Side-chain changes in a minibinder against a pyridoxamine 5'-phosphate oxidase family protein

The target was a pyridoxamine 5'-phosphate oxidase family protein from Hyphomicrobiales.

Target sequence: MIVRTLSTLECTTVLTMNRLAHLACSQGGQPYIVTINYAYADSHLYAFSLLGKKIEWLRANPLVCVQIHEPAQGRGWRSVVVDGHYEELSNRVGYEAAERHACLLLSRHFDWWEPGGLKPDMPPISDHSPPHVFYRILVEQVSGREARE

Starting binder sequence: GSEAYREFEKLYKDFKKKFKKAKSKKEKKDLIKDILKQIDKLDIDYEDEEGQGIALFKFILKRY

The predicted pose of the binder on its target:
């Protein structure tokens, strides 16, 4: 295996071309790691979550580390690490536009979905549904490595 | 997310095929109503990543 450091542009390419990440957050020094689905745009990782432990911890401490692993040919791989900052999109002024933007970015992961199919407004769900949170992670620092055979 | 996720994958594949073939917005809305009812029968763990992905899928479909 030959290992090298990725350029910033190469790191951004990995962020753009992938949709799964490992999100590390913490509370009182205790780490907590979960896999998330995300979409990268404009120095942010956009994501969706239902309420739960992850969101409770992120609300208490917005500092995060995010790792993206990209398998390559053979035993090769690329790995990008992000130091970032959680920002909740669902509970602020202008949340409808911010949620729609996040939703559109995340919907690009579905190859059957028609982006123009989303309603212009995001009306509240009137039926029995759990509360949700759209959020993003500001990419403050990025670094990466590549291993090739 | 073992058995429920595998059942979801079957529903998802069938839905995707039918949704791409549907010719009207009404037909697509009926397909959406059907898959949402079927997902509600599954014992999905919404705290894990697979469950979170299904929750996003449901959220998007409810806004069609």
């Amino acid at each position: 295996m030959i290992v090298r450091t990725l350029s910033t542009l190469e790191c951004t390419t990995v962020l753009t071309m992938n949709r799964l990440a490992h999100l590390a957050c913490s509370q009182g020094g205790q780490p907590y790691i979960v896999t998330i689905n995300y979409a990268y745009a404009d120095s942010h990782l956009y994501a969706f979550s239902l309420l739960g432990k992850k969101i409770e911890w992120l609300r208490a401490n917005p500092l995060v580390c995010v790792q993206i692993h990209e398998p390559a040919q053979g035993r090769g791989w690329r790995s990008v690490v992000v130091d970032g900052h959680y920002e909740e999109l669902s509970n602020r002024v202008g949340y409808e536009a911010a949620e729609r933007h996040a939703c559109l970015l995340l919907s690009r992961h579905f190859d059957w979905w028609e982006p123009g199919g989303l309603k212009p407004d995001m009306p509240p769900i009137s039926d029995h549904s759990p509360p949700h949170v759209f959020y993003r992670i500001l990419v403050e620092q990025v670094s990466g490595r590549e291993a090739r055979e | 997310g073992s058995e429920a996720y595998r059942e979801f994958e079957k529903l998802y594949k069938d839905f995707k095929k039918k949704f791409k073939k549907a010719k009207s917005k009404k037909e697509k809305k009926d397909l959406i109503k059907d898959i949402l009812k079927q997902i509600d029968k599954l014992d999905i763990d919404y705290e894990d990543e697979e469950g979170q992905g299904i929750a996003l899928f449901k959220f998007i479909l409810k806004r069609y």

All structures and all effects on binding described here were computed, and none was measured.

The first variant, Glu49Tyr, replaced a glutamate in the binder's third helix that lay against target Thr35. Compared with its parent, the starting design, it produced tighter predicted binding. The tyrosine kept Thr35 and also reached target Leu20 and Asn37, so its ring probably covered this strand surface more fully than the charged side chain had. This variant became the parent.

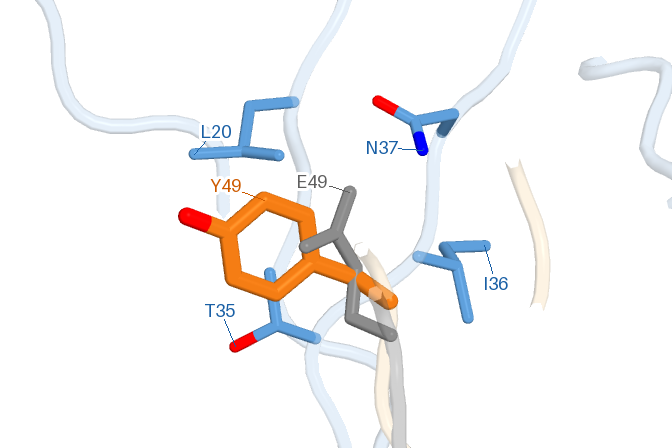
Glu49Tyr beside target Leu20, Thr35, Ile36 and Asn37, with the old side chain in gray, the new one in orange and target residues in blue. The close-ups each come from a single predicted structure, whose polar contacts are dashed; the description keeps to bonds found in a majority of the models.

Ala55Val/Leu56Phe enlarged two neighbors in the same helix, Ala55 resting on target Leu50 and Leu56 on target Phe48, Leu106 and Phe134. With both in place, predicted binding fell, and the parent was kept. Val55 added target Phe48, and Phe56 added target Cys103, Ser107 and Phe110, but binder residues 60, 63 and 64 each lost a contact. The added bulk may have unseated the end of the helix.

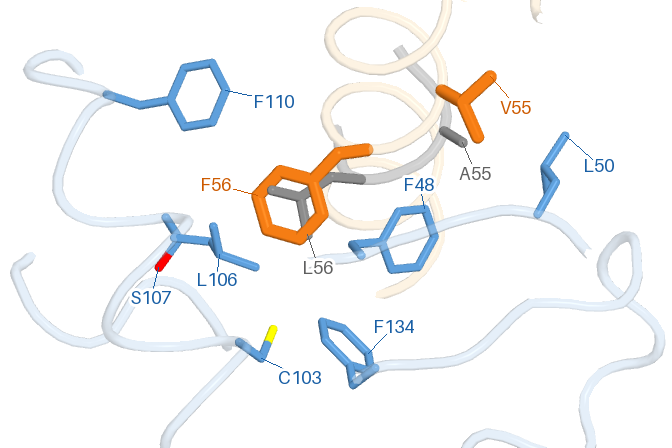
Leu56Phe and Ala55Val with target Phe48, Leu50, Leu106, Phe110 and Phe134.

Gly53Arg/Phe59Asp altered a glycine that grazed target Asn37 and a phenylalanine set against target Phe48, Cys103, His132 and Phe134. The variant's computed affinity sank far below the parent's, and it was discarded. No reliable pose emerged. Burying a carboxylate among aromatic rings is costly, which makes Asp59 a plausible cause, although the arginine may have contributed.

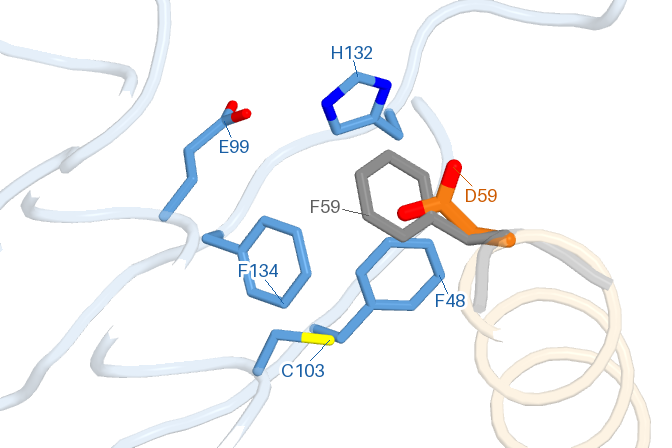
Phe59Asp, laid onto the parent's pose, with target Phe48, Cys103, His132 and Phe134.

Leu56Lys put a charge where the leucine met target Phe48, Leu106 and Phe134. The predicted outcome was a large loss of binding, and the change was dropped. The binder could not be placed with confidence, presumably because this hydrophobic patch offered nothing to compensate an amino group for the loss of its water.

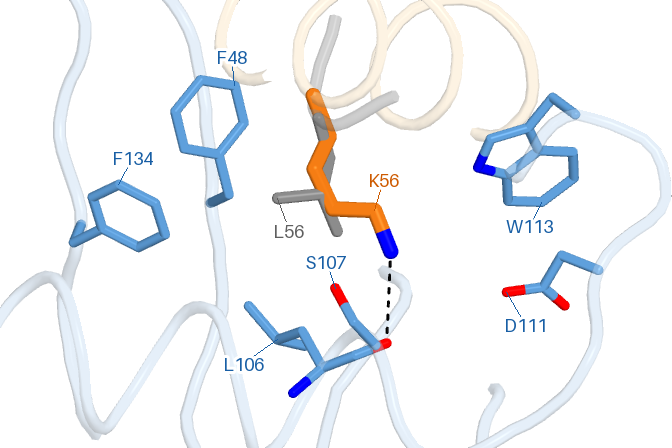
Leu56Lys with target Phe48, Leu106 and Phe134.

Gly53Met added a side chain where the binder only brushed target Asn37. The model indicated that the interface remained about as strong, and the parent stood. The methionine lay on target Asn37 and Phe110, and binder Leu56 and Phe57 also gained Phe110, while the first helix lost polar contacts with target Asp111 and Trp112. There was evidently room here, though gains and losses may have cancelled.

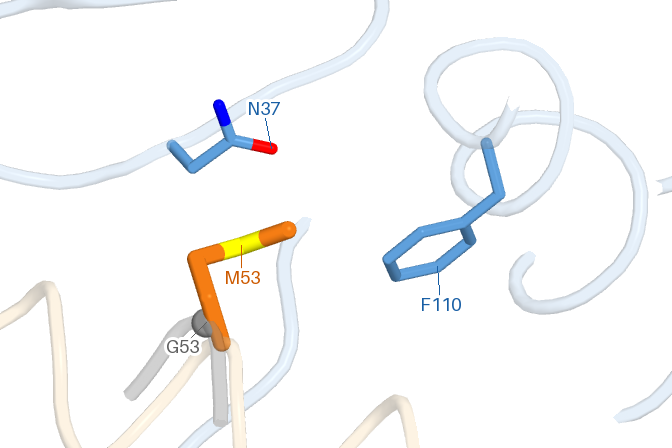
Gly53Met with target Asn37 and Phe110.

Ala55Tyr was evaluated next, at the alanine resting on target Leu50. The result was predicted to be a looser binder than the parent and was set aside. The tyrosine touched target Phe48 as well as Leu50, but binder Phe59 lost Phe48, suggesting that the new ring displaced existing packing.

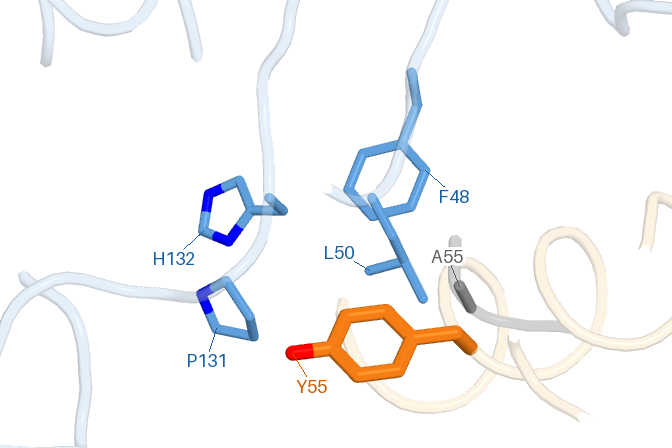
Ala55Tyr with target Phe48, Leu50, Pro131 and His132.

Glu47Gln neutralized a binder loop residue that was hydrogen-bonded to the backbone of target Lys53. It produced equivalent predicted binding and was not adopted. The glutamine found no lasting partner, and the salt bridge from binder Lys20 to target Asp111 also disappeared. Neither interaction appeared to be worth much, as is common for polar contacts near solvent.

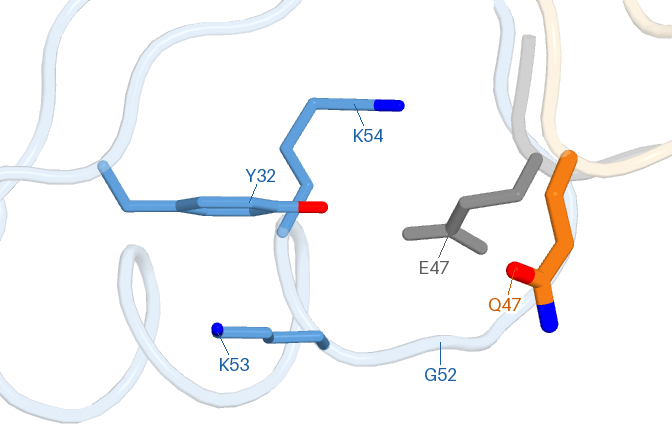
Glu47Gln with target Tyr32, Gly52, Lys53 and Lys54.

Tyr46Leu/Tyr49Glu/Ala55Met changed two residues lying on target Leu50, Tyr46 and Ala55, and removed the ring covering target Leu20, Thr35 and Asn37. With these changes in place, computed binding fell steeply, so the parent was retained. Leu46 and Met55 each kept Leu50 and added target Pro130, whereas Glu49 held only Thr35. Undoing the earlier gain at position 49 probably explained part of the loss, and a larger residue at 55 may have added to it.

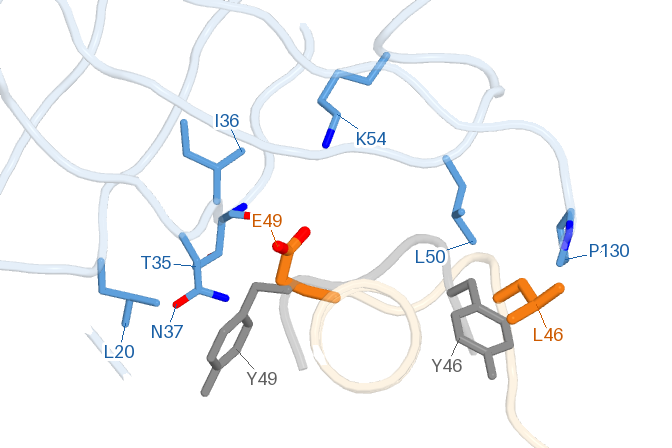
Tyr49Glu and Tyr46Leu with target Leu20, Thr35, Asn37, Leu50 and Pro130.

Glu47Leu/Arg63Met replaced the glutamate bonded to the backbone of target Lys53 and an arginine whose own backbone bonded to that of target Lys119. Predicted affinity dropped below the parent's, and the pair was rejected. Leu47 made no persistent contact, while Met63 lay against target Cys103 and Leu118. Since Glu47 had already seemed dispensable, losing the arginine was the likelier cause, though that change was not tested alone.

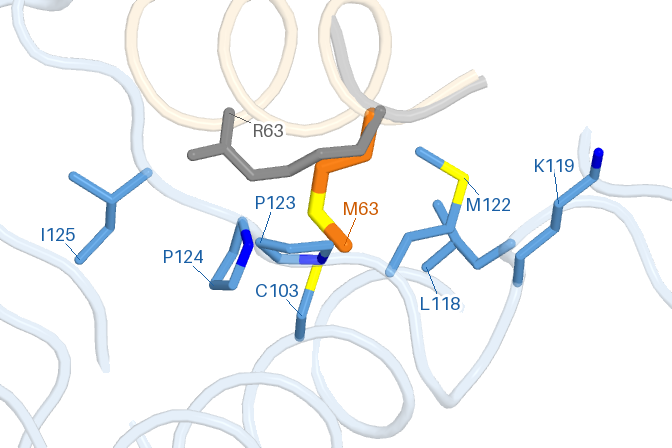
Arg63Met with target Cys103, Leu118, Lys119 and Met122.

Tyr12Phe/Phe59Val removed a first-helix hydroxyl from a residue that touched and hydrogen-bonded to target Trp112, and shortened the residue facing target Phe48, Cys103, His132 and Phe134. The computed outcome was a gain in binding, and this variant became the parent. The pose shifted, bringing binder Phe12, Leu56 and Phe57 onto target Phe110, while salt bridges to target Asp111 were lost. Val59 kept its predecessor's partners except Cys103. A smaller, still hydrophobic residue may have let the helix settle better, but the credit could not be divided between the changes.

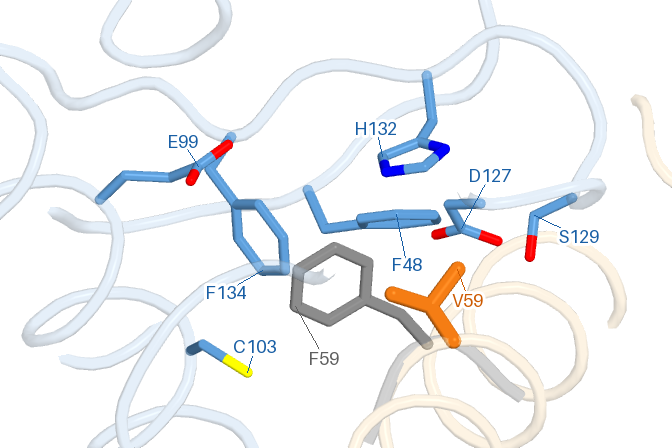
Phe59Val with target Phe48, Cys103, His132 and Phe134.

Phe15Leu/Gln52Tyr altered a ring lying on target Trp112 and a glutamine that both touched target Leu50 and hydrogen-bonded to its backbone. According to the model, the pair greatly weakened the interface, and it was discarded. Leu15 still met Trp112, and Tyr52 lay on target Ser49 and Leu50 without the hydrogen bond. Binder Tyr49 lost target Thr35 and binder Leu56 lost target Leu106, so the bulkier residue at 52 may also have disturbed its neighbors.

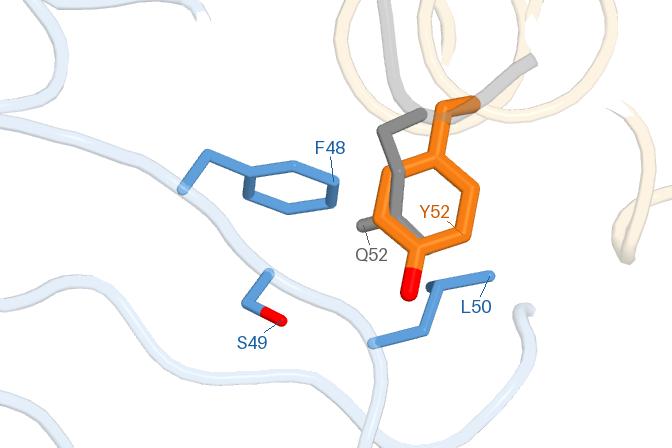
Gln52Tyr with target Phe48, Ser49 and Leu50.

Ala55Leu was evaluated in the shifted pose, where the alanine touched both target Phe48 and Leu50. The resulting binder was expected to be looser than the parent and was not kept. Leucine reached the same two residues, but binder Tyr46 left Leu50 and binder Gln52 lost its hydrogen bond to it. As with the earlier enlargements, the site seemed too tight for more than a methyl group.

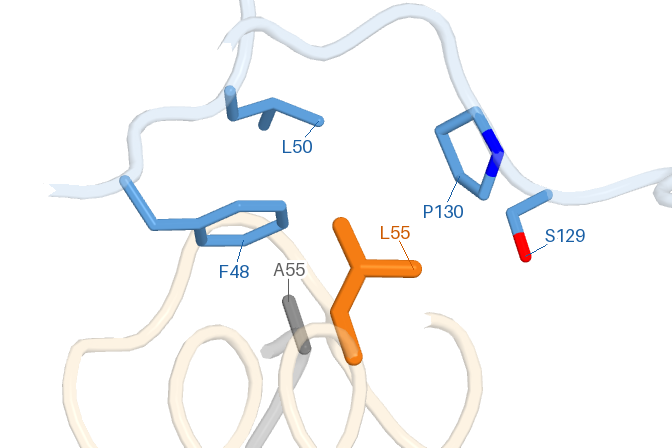
Ala55Leu with target Phe48, Leu50, Ser129 and Pro130.

Lys20Asn changed a first-helix lysine that no longer had a stable target contact. Predicted binding was equivalent to that of the parent, which stayed in place. The asparagine formed a hydrogen bond to the backbone of target Trp112, but such a bond at the rim may merely replace one to water.

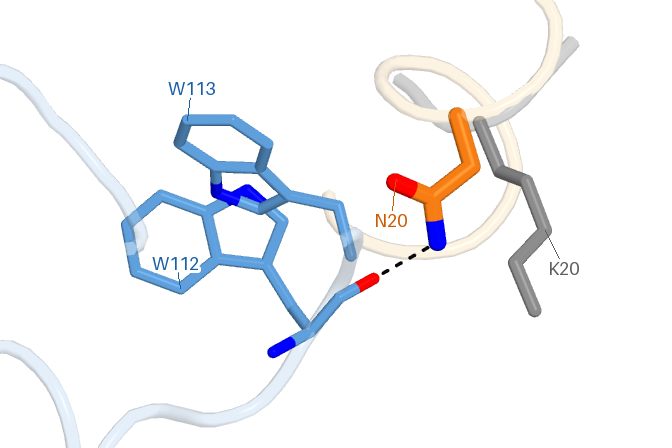
Lys20Asn with target Trp112 and Trp113.

Lys33Asn changed a second-helix residue with no regular partner on the target. With it in place, computed binding stayed level, and the lysine was retained. The asparagine also lay clear of the target, which probably explained the lack of effect.

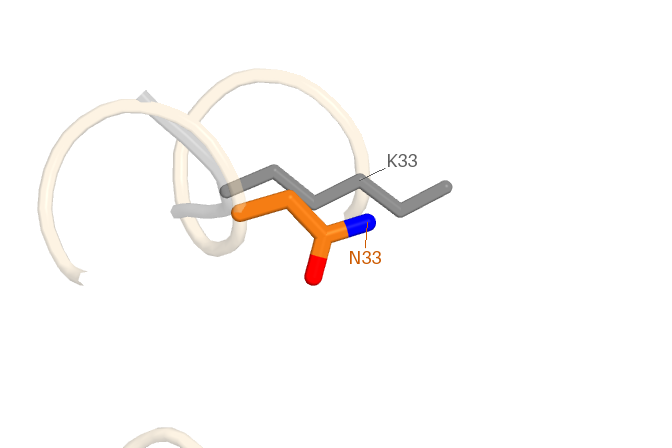
Lys33Asn, with no target residue near enough to be drawn.

Lys28Met/Tyr49Leu/Leu61Lys replaced a lysine salt-bridged to target Glu114, the tyrosine on target Leu20, Thr35 and Asn37, and a leucine on target Trp112. The variant's predicted affinity sank far below the parent's, and it was abandoned. No dependable pose was obtained. Losing the salt bridge, removing the ring or placing a charge against the tryptophan could each have contributed.

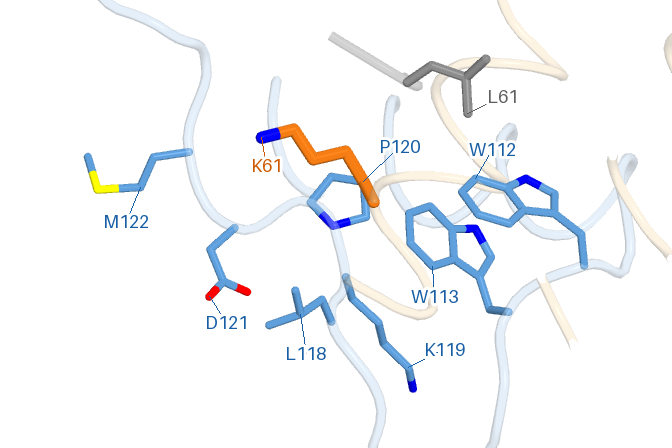
Leu61Lys, laid onto the parent's pose, with target Trp112, Trp113 and Leu118.

Glu9Leu/Asp48Ser/Gly53Leu removed two acidic residues without lasting target contacts and replaced the glycine that skimmed target Asn37 and Phe110. The predicted outcome was a gain in binding, and all three changes passed into the new parent. Leu9 and Ser48 stayed off the target, while Leu53 rested on Asn37. Binder Tyr49 gained packing on target Ile36 and Asn37 and traded its backbone hydrogen bond to Asn37 for one from its side chain. Closer packing here may have helped, but methionine at 53 had brought no gain, and the reduced negative charge could also have mattered.

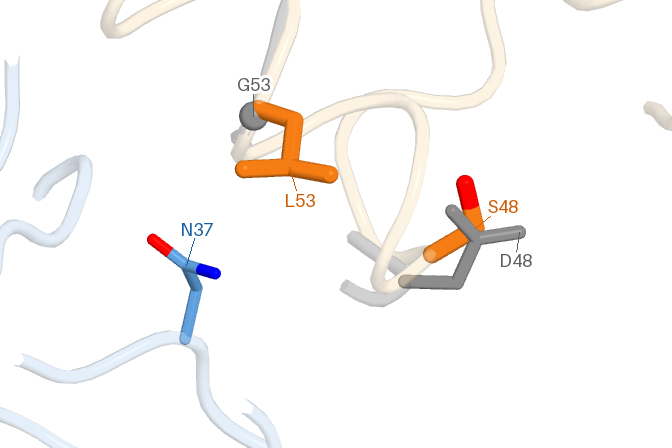
Gly53Leu and Asp48Ser with target Asn37.

Gln38Lys added a charge at a second-helix position that did not engage the target. The model suggested that the strength of the interface was unchanged, and the parent was kept. The lysine likewise found no partner, consistent with a position outside the binding face.

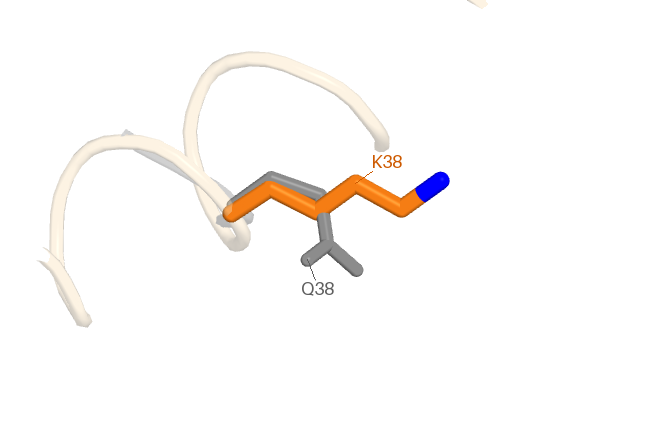
Gln38Lys, with no target residue near enough to be drawn.

Gln52Ser was evaluated at the glutamine that lay on target Leu50 and hydrogen-bonded to its backbone. The resulting binder was predicted to be looser than the parent and was rejected. Serine made only a glancing contact with target Phe48 and was apparently too short to supply either interaction. Together with the tyrosine variant, this suggested that the site needed both the reach and the amide of glutamine.

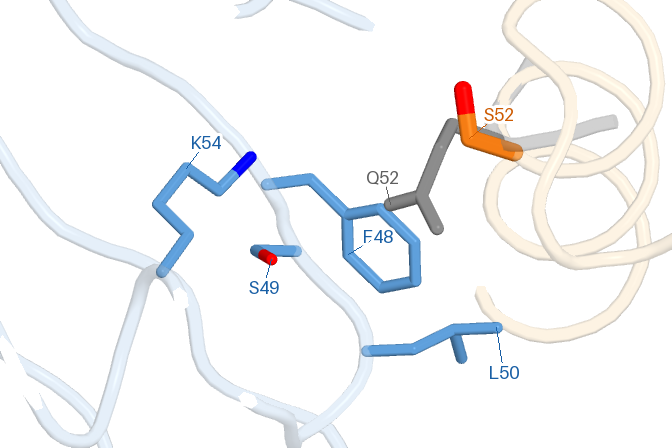
Gln52Ser with target Phe48, Ser49, Leu50 and Lys54.

The best design was therefore the one carrying Glu9Leu/Tyr12Phe/Asp48Ser/Glu49Tyr/Gly53Leu/Phe59Val. It had a confidently modelled interface and was predicted to bind far better than the starting design.

Final binder sequence: GSEAYREFLKLFKDFKKKFKKAKSKKEKKDLIKDILKQIDKLDIDYESYEGQLIALFKVILKRY

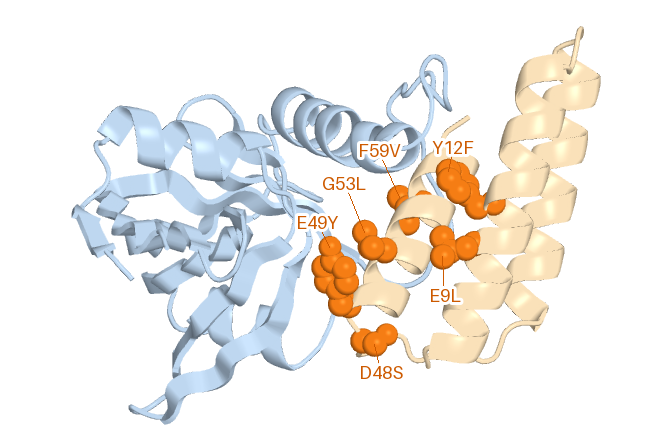
The final complex, with the target in pale blue, the binder in pale orange and side chains that differ from the start as orange spheres.

The predictions favored a binder whose third helix laid hydrophobic side chains of well-matched size across the target. At the center, binder Leu56 met target Phe48, Leu106, Phe110 and Phe134, Val59 met target Phe48, His132 and Phe134, and Ala55 fitted closely against target Phe48 and Leu50. Binder Phe12, Phe57 and Ile60 gathered around target Phe110. At one end, tyrosine was preferred at binder position 49, covering target Leu20, Thr35, Ile36 and Asn37, with room for leucine at 53. Binder Tyr46 lay on target Leu50, and glutamine was favored at 52 for its bond to that residue's backbone. At the other end, binder Tyr64 rested on target Leu118, and Arg63, which formed a salt bridge with target Glu99, seemed worth keeping.

The predictions disfavored charge at binder position 56 and probably at 59, anything larger than alanine at 55, and loss of Tyr49 or Gln52. Single polar changes at 20, 33, 38 and 47 made little difference. Larger side chains often touched more of the target while lowering predicted binding, so the designs favored were those that added packing without displacing the residues already in place.